Researcher: This site on a phage tail protein is mostly helical, with leucines and aromatic rings lying among charged and amide side chains. How does a minibinder cover the greasy parts without burying polar groups unpaired?

The target sequence: MAISFLVSSNSTVNIYLSFDPSIQLDDDQRTEYLTTGVFNGIAQEDATKFTLKALSPAEREEAEMKAGSFTRSELGRLLWIESPDDDKEKATWHHALSEEEKQALSSYQAYLNRVYLEMIDASLVSIDGEDANLESIQTIRPEAHRIQAITELVLHIQRISLVGDVGK

The starting binder: SEDDVEVEVEITQKNGEKVTLLVVINEDNKIVSLASKNKKPGRLSLASIKIKELNKPPSFMAILVILPFVIYVFVR

Backbone model:
């Protein structure tokens, strides 16, 4: 028997947030869920279901465009340089960022947070079967839960968008 | 800072090759240092991600900051 785990740009998946009181996950199960998508916990029937669709490369590119622009020249150097051969230098060289490089990394993270919101807006279909969008997430309280929800949703969106070409 | 968390992030590609990143996160859960141990790889085909502490265990929020960042920057 063949069981398809195919996820296309038109497919949807249901996910849970790890802090949902109707979800039982220990620390190892929570990490596994957020890193692999394997849910080995217990979800009670009243657990809140977020329905997400996978984003195509074009849809991810559109989210980037909506998030704005960012100049990557200094960050590109940080991300793609060779490690020093000397182990002592390896242990210390990432701490030697210039103030300009630190600012570029901070600005890039701010840009990525905007991309994340655009990805959620594009991917979120419904909450418990009712049409939803990014505004539905922005009303979550307390703020700590809203921030965690945004981050967890992005992880799930990234995973399902990347797996669609591979898990066949 | 002495409160900074240092981790090694290992990305395993589908062909079995590994890419290793050194990531430093401050107490506000912002990435303040990032380096790759490898030459500029192309976009990666993700099979798994492992986070290994170097100085102290990362908090759950630090993991939540690291993972989407790494996936976005280094994976399709």

Modeller: We can compare each mutant with the template, meaning the best design so far. All structures and outcomes here are computed, not measured. Mutations are always in the binder, and the partners they touch are the target's.

Researcher: Take Val24→Ile, Lys37→Leu, Pro41→Leu and Phe74→Leu. Val24 has no steady partner, Lys37 makes a backbone hydrogen bond with Ser83, and Pro41 and Phe74 rest on Trp80. In which direction do these push binding?

Modeller: Downward, by prediction. Leu37 only grazes Ser83 and Asp85, and neither Leu41 nor Leu74 holds Trp80. Those losses may explain it, though no mutation can be singled out.

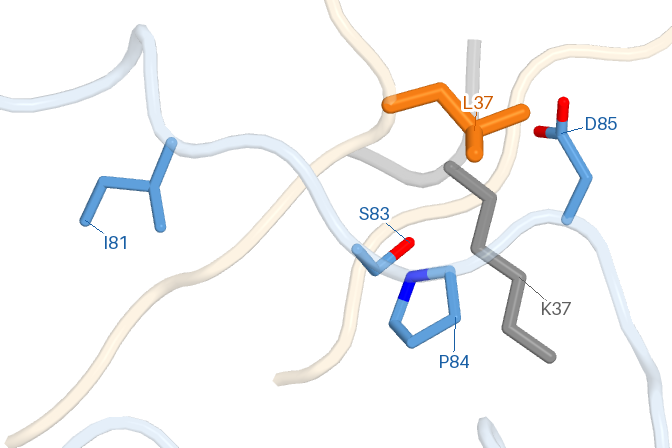
Lys37→Leu near target Ser83 and Asp85, with the old side chain gray, the new one orange and target residues blue. The close-ups each come from a single predicted structure, whose polar contacts are dashed; the text counts only contacts that most of the models share.

Researcher: Do Pro41→Ile and Phe60→Tyr strengthen the binder's hold? Pro41 touches Trp80, while Phe60, in the binder's helix, lies against Arg30 and Leu34.

Modeller: Yes, predicted binding strengthens, and this becomes the template. Ile41 has no lasting contact, but Tyr60 keeps the ring's packing and adds hydrogen bonds to Ser18 and Glu152. Its hydroxyl plausibly helps here, although the loop mutation could also contribute.

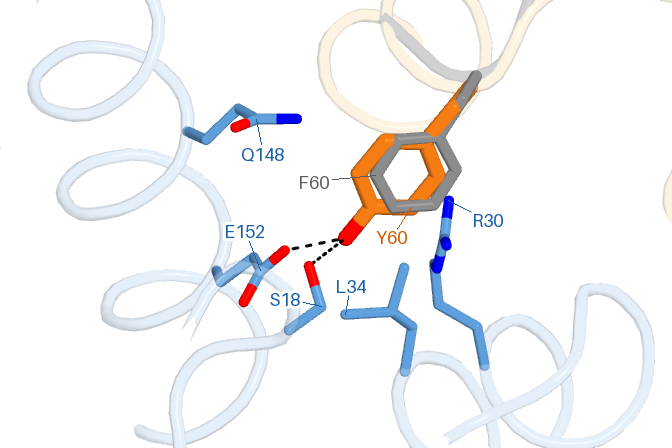
Phe60→Tyr with target Ser18, Arg30, Leu34 and Glu152.

Researcher: Gain, loss or no change from reverting Tyr60→Phe alongside Tyr72→Val? Tyr72, also helical, hydrogen-bonds to Glu64 and touches Leu112 and Val115.

Modeller: A large predicted loss. Phe60 gives up both hydrogen bonds, and Val72 retains only Leu112. Valine is probably too short to fill the space the ring leaves.

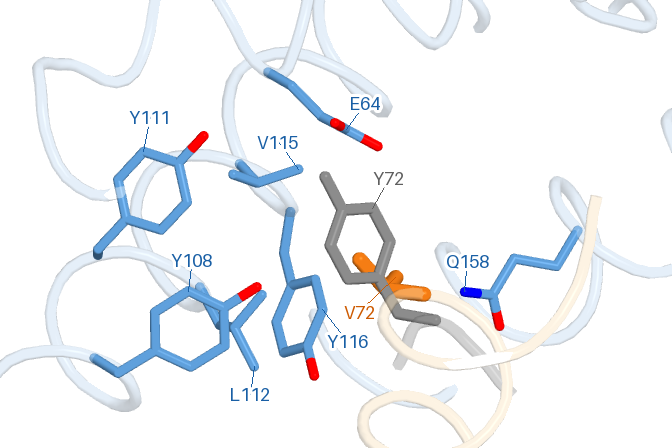
Tyr72→Val with target Glu64, Leu112 and Val115.

Researcher: Would Ala47→Lys with Pro68→Ala count as affinity-maturing? Ala47, on a strand, has no steady partner. Pro68 sits against Tyr116 and Leu155, with a backbone hydrogen bond to Gln158.

Modeller: Yes, computed affinity matures, and both join the template. Lys47 stays unengaged. Ala68 keeps the packing without that bond, while binder Tyr72 gains a backbone bond to Gln158 and binder Met61 meets Thr151. Removing a proline may let the helix settle better, but that mutation isn't isolated.

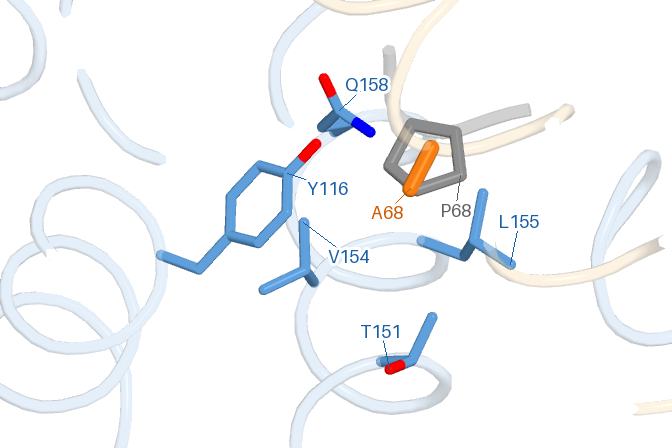
Pro68→Ala with target Tyr116, Leu155 and Gln158.

Researcher: Consider Asn38→Arg, Met61→Thr, Val65→Tyr and Phe69→Ile. Asn38 is a loop residue without a partner. Along the helix, Met61 covers Ile147, Gln148 and Thr151, Val65 brushes Thr151, and Phe69 nestles among Leu105, Tyr108, Gln109 and Leu112. Which way does binding move?

Modeller: Steeply downward in the prediction. Arg38 grazes Glu82, Thr61 hydrogen-bonds to Gln148 and Tyr65 meets Ile147, but Ile69 loses Leu105 and Gln109. Shrinking two well-packed side chains likely costs more than the new contacts repay.

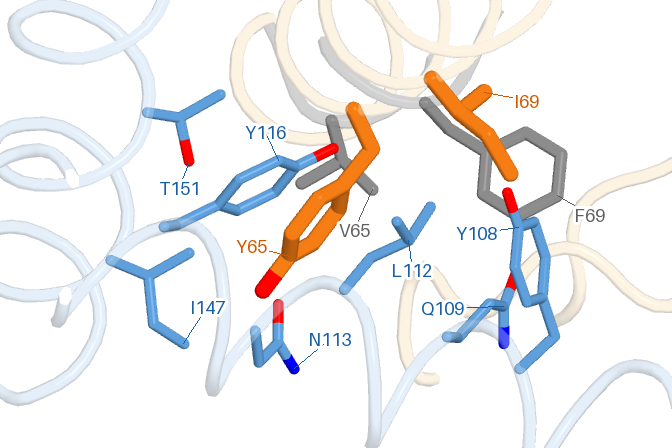
Phe69→Ile and Val65→Tyr with target Tyr108, Gln109, Leu112, Ile147 and Thr151.

Researcher: Do Val32→Arg and Leu67→Glu tighten the grip? Val32, on a strand, skims Leu97, Lys102 and Leu105, and Leu67 leans from the helix onto Leu155.

Modeller: No, modelled binding stays roughly where it is, so the template stands. Arg32 skims the same residues and Glu67 still meets Leu155. Both positions may be exposed enough to keep a charge in water.

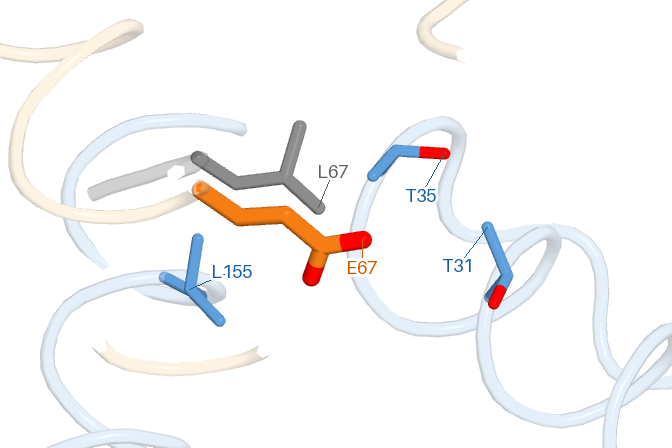
Leu67→Glu with target Thr31, Thr35 and Leu155.

Researcher: Leu22, on a strand, lightly touches Trp93. Ile31, in a loop, lies against Gln109 and makes a backbone hydrogen bond with it. Gain, loss or no change from Leu22→Ile and Ile31→Ala?

Modeller: A heavy loss is predicted. Ile22 has no steady contact, and Ala31 merely brushes Leu105 and Gln109, without the bond. Isoleucine's bulk at 31 may hold the backbone in bonding position.

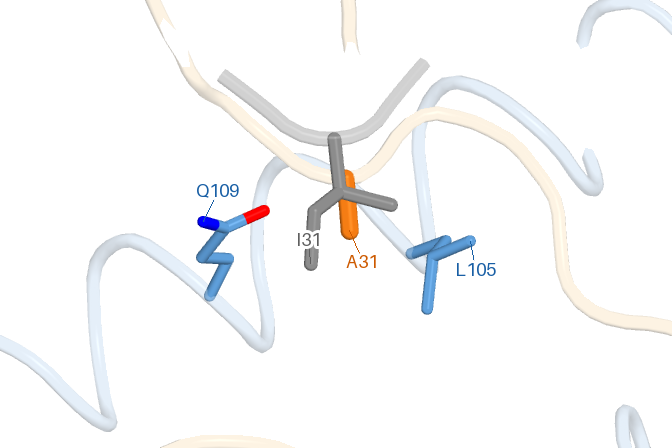
Ile31→Ala with target Leu105 and Gln109.

Researcher: Would Lys14→Glu, Leu46→Arg, Ile71→Val and Phe74→Ile mature affinity? In the binder's loops, Lys14 is currently unengaged and Leu46 grazes Leu162. In its helix, Ile71 meets Gln158 and Phe74 now rests on Leu79.

Modeller: No, they erode predicted affinity. Glu14 stays unengaged, Arg46 bonds to Thr35's backbone and Val71 keeps Gln158. However, Ile74 hardly reaches Leu79, binder Met61 loses Thr151 and binder Val75 loses Leu162, suggesting looser packing along the helix.

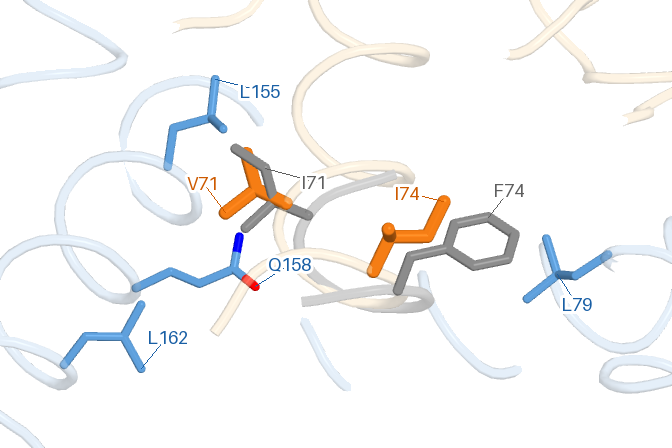
Ile71→Val and Phe74→Ile with target Leu79, Gln158 and Leu162.

Researcher: Where do Val32→Lys and Val73→Ile push binding? Val32 has only those glancing contacts, and Val73, in the helix, touches Tyr108.

Modeller: Downward, as modelled. Lys32 skims Leu97 and Leu105, and Ile73 adds Leu79, yet binder Met61 loses Thr151. The extra bulk might nudge the helix, but the contacts give no clear explanation.

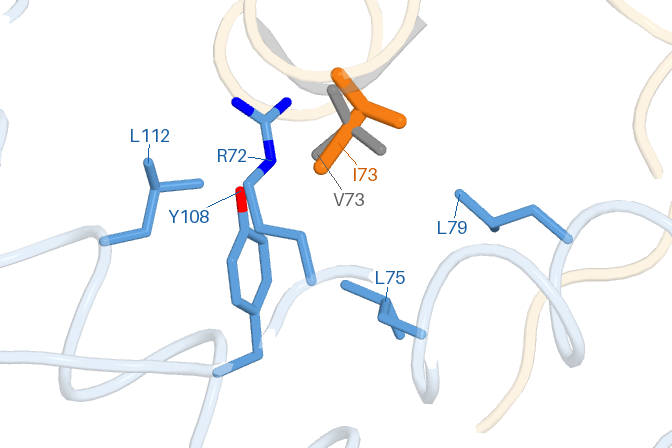
Val73→Ile with target Leu79 and Tyr108.

Researcher: Do Lys39→Leu and Leu64→Trp strengthen the hold? Lys39 brushes Glu82 from a loop, and the helix presses Leu64 against Thr151, Glu152 and Leu155.

Modeller: No, predicted binding gets far weaker. The binder cannot be placed reliably, so there are no new contacts to read. Tryptophan may simply not fit where leucine does.

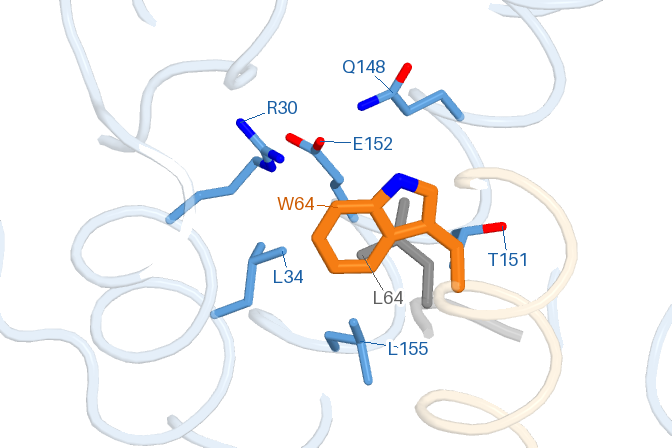
Leu64→Trp with target Thr151, Glu152 and Leu155.

Researcher: Gain, loss or no change from Lys37→Ile, Asn38→Asp, Leu46→His and Tyr60→Phe? Lys37 now touches Lys90, Asn38 has no partner, Leu46 grazes Leu162, and Tyr60 bonds to Ser18 and Glu152.

Modeller: Essentially no predicted change, and the template is kept. The three new loop residues make no steady contacts. Phe60 loses the hydrogen bonds but still covers Arg30, Leu34 and Gln148, and binder Ala68 gains a backbone bond to Tyr116. The hydroxyl seems dispensable in this setting.

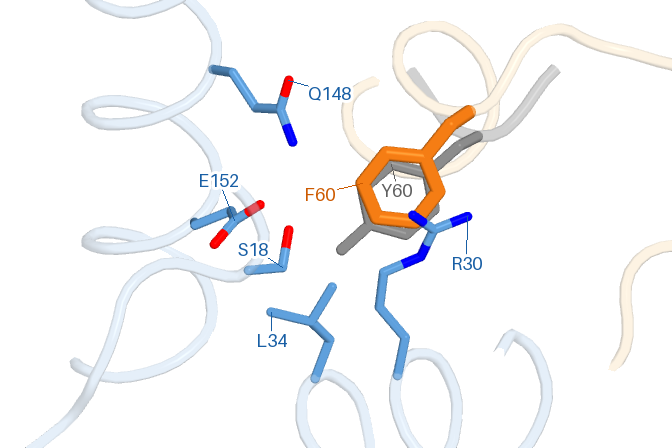
Tyr60→Phe with target Ser18, Arg30, Leu34, Gln148 and Glu152.

Researcher: Are Leu34→Tyr, Ser36→Ile, Leu46→Met and Leu64→Trp affinity-maturing? On a binder strand, Leu34 skims Leu78 and Leu97, and Ser36 skims Ile81, Ser83 and Trp93. Leu46 and Leu64 sit as before.

Modeller: No, expected affinity erodes sharply, with no trustworthy bound arrangement. Trp64 is again a suspect, though it never appears alone.

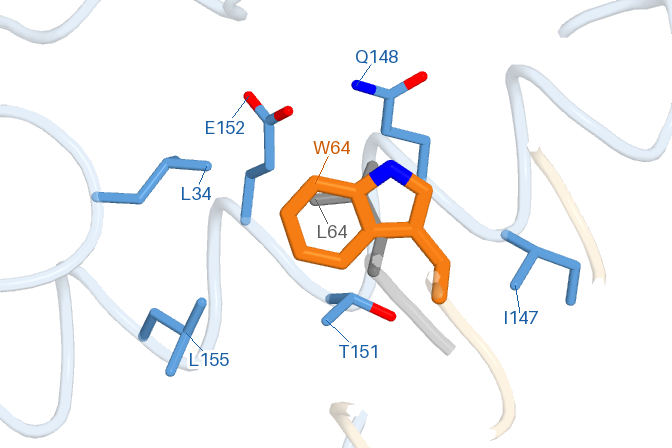
Leu64→Trp with target Ile147, Gln148, Thr151, Glu152 and Leu155.

Researcher: In which direction do Leu22→Arg, Ile31→Glu, Ser36→Val and Leu64→Met take binding? Leu22 and Ser36 graze Trp93, Ile31 holds Gln109, and Leu64 meets Thr151, Glu152 and Leu155.

Modeller: Far downward by prediction, and the binder's placement is again uncertain. Position 64 may need leucine's particular shape, but putting a charge at 31 could equally be responsible.

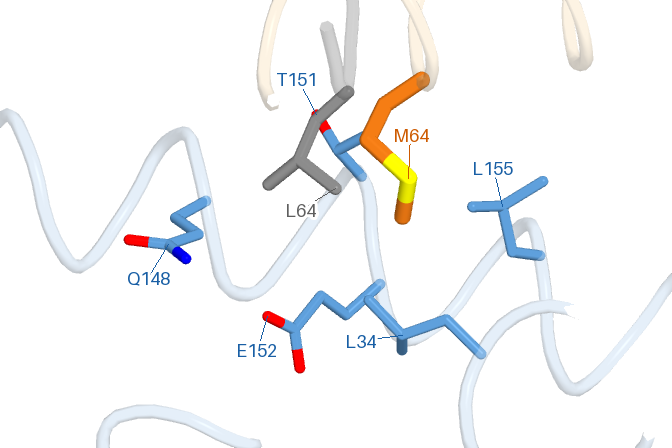
Leu64→Met with target Thr151, Glu152 and Leu155.

Researcher: Do Pro58→Leu, Tyr60→Phe, Ile63→Arg and Tyr72→Ile strengthen binding? Pro58, before the helix, and Ile63, within it, lack steady partners. Tyr60 has its packing and two hydrogen bonds. Tyr72 bonds to Glu64 and Gln158 and touches Leu112, Val115 and Met119.

Modeller: Yes, the modelled hold strengthens, and all four enter the template. Leu58 is unengaged, Arg63 brushes Thr31 and Phe60 keeps Arg30. Ile72 lies against Tyr116, Met119, Val154 and Gln158, with a backbone bond to Arg60. Binder Ile71 also gains Leu155, and binder Val75 a backbone bond to Gln158. Isoleucine at 72 may reach a hydrophobic patch that valine misses, although those two mutants differ elsewhere too.

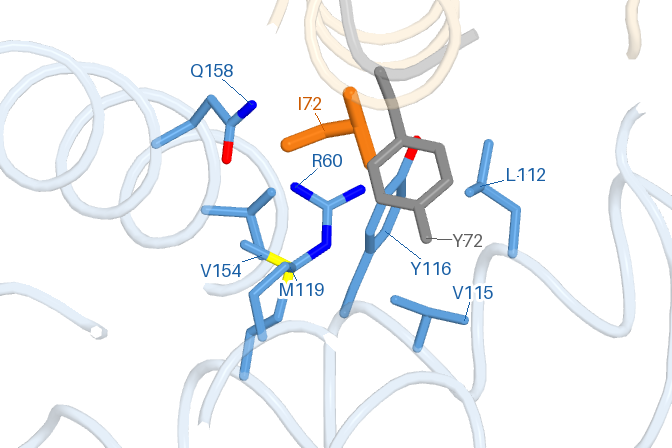
Tyr72→Ile with target Arg60, Tyr116, Met119, Val154 and Gln158.

Researcher: Gain, loss or no change from Leu21→Ile and Phe69→Asn? Leu21, on a strand, has no steady partner, while Phe69 contacts Leu75, Leu105, Tyr108, Gln109 and Leu112.

Modeller: A large computed loss. Ile21 remains unengaged. Asn69 hydrogen-bonds to Gln109 but packs only against Leu112, and binder Ile31 loses its own bond to Gln109. A small amide is probably a poor substitute for a ring in this greasy pocket.

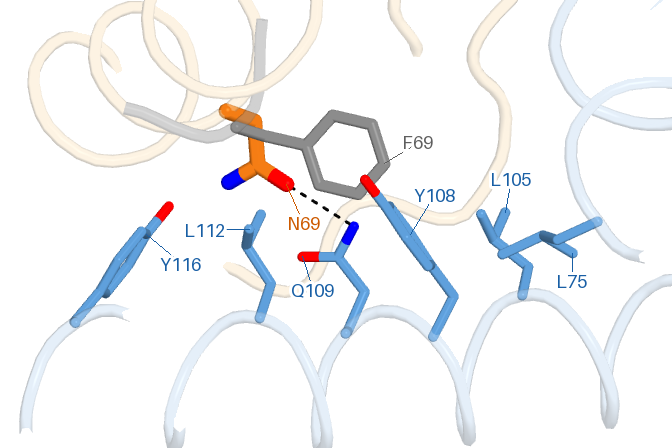
Phe69→Asn with target Leu75, Leu105, Tyr108, Gln109 and Leu112.

Researcher: Which design comes out best overall?

Modeller: The one carrying Pro41→Ile, Ala47→Lys, Pro58→Leu, Ile63→Arg, Pro68→Ala and Tyr72→Ile, with position 60 back to phenylalanine. It is predicted to bind far better than the start, through a confidently modelled interface.

Its sequence: SEDDVEVEVEITQKNGEKVTLLVVINEDNKIVSLASKNKKIGRLSLKSIKIKELNKPLSFMARLVILAFVIIVFVR

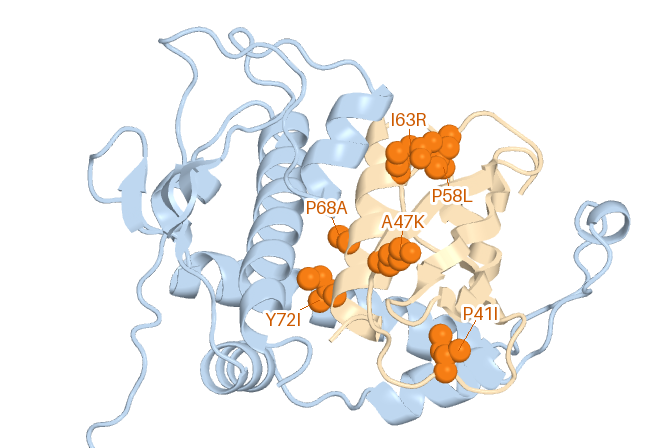
The final complex, with the target pale blue, the binder pale orange and side chains that differ from the start as orange spheres.

Researcher: So what does this target want from a binder?

Modeller: The predictions favor a helix with a closely fitted hydrophobic face. On the binder, that means an aromatic ring at 60, with or without a hydroxyl, methionine at 61, leucine at 64, alanine rather than proline at 68, phenylalanine at 69, and isoleucine or tyrosine at 72. Outside the helix, Ile31 supplies packing and a backbone bond to target Gln109. Charge appears tolerable at binder positions 47, 63 and 67.

They disfavor mutants that shrink Ile31 or Phe69, put valine at 72 or replace Leu64, and a new hydrogen bond does not reliably repay lost packing. Because every mutant combines mutations, each of these preferences remains an inference.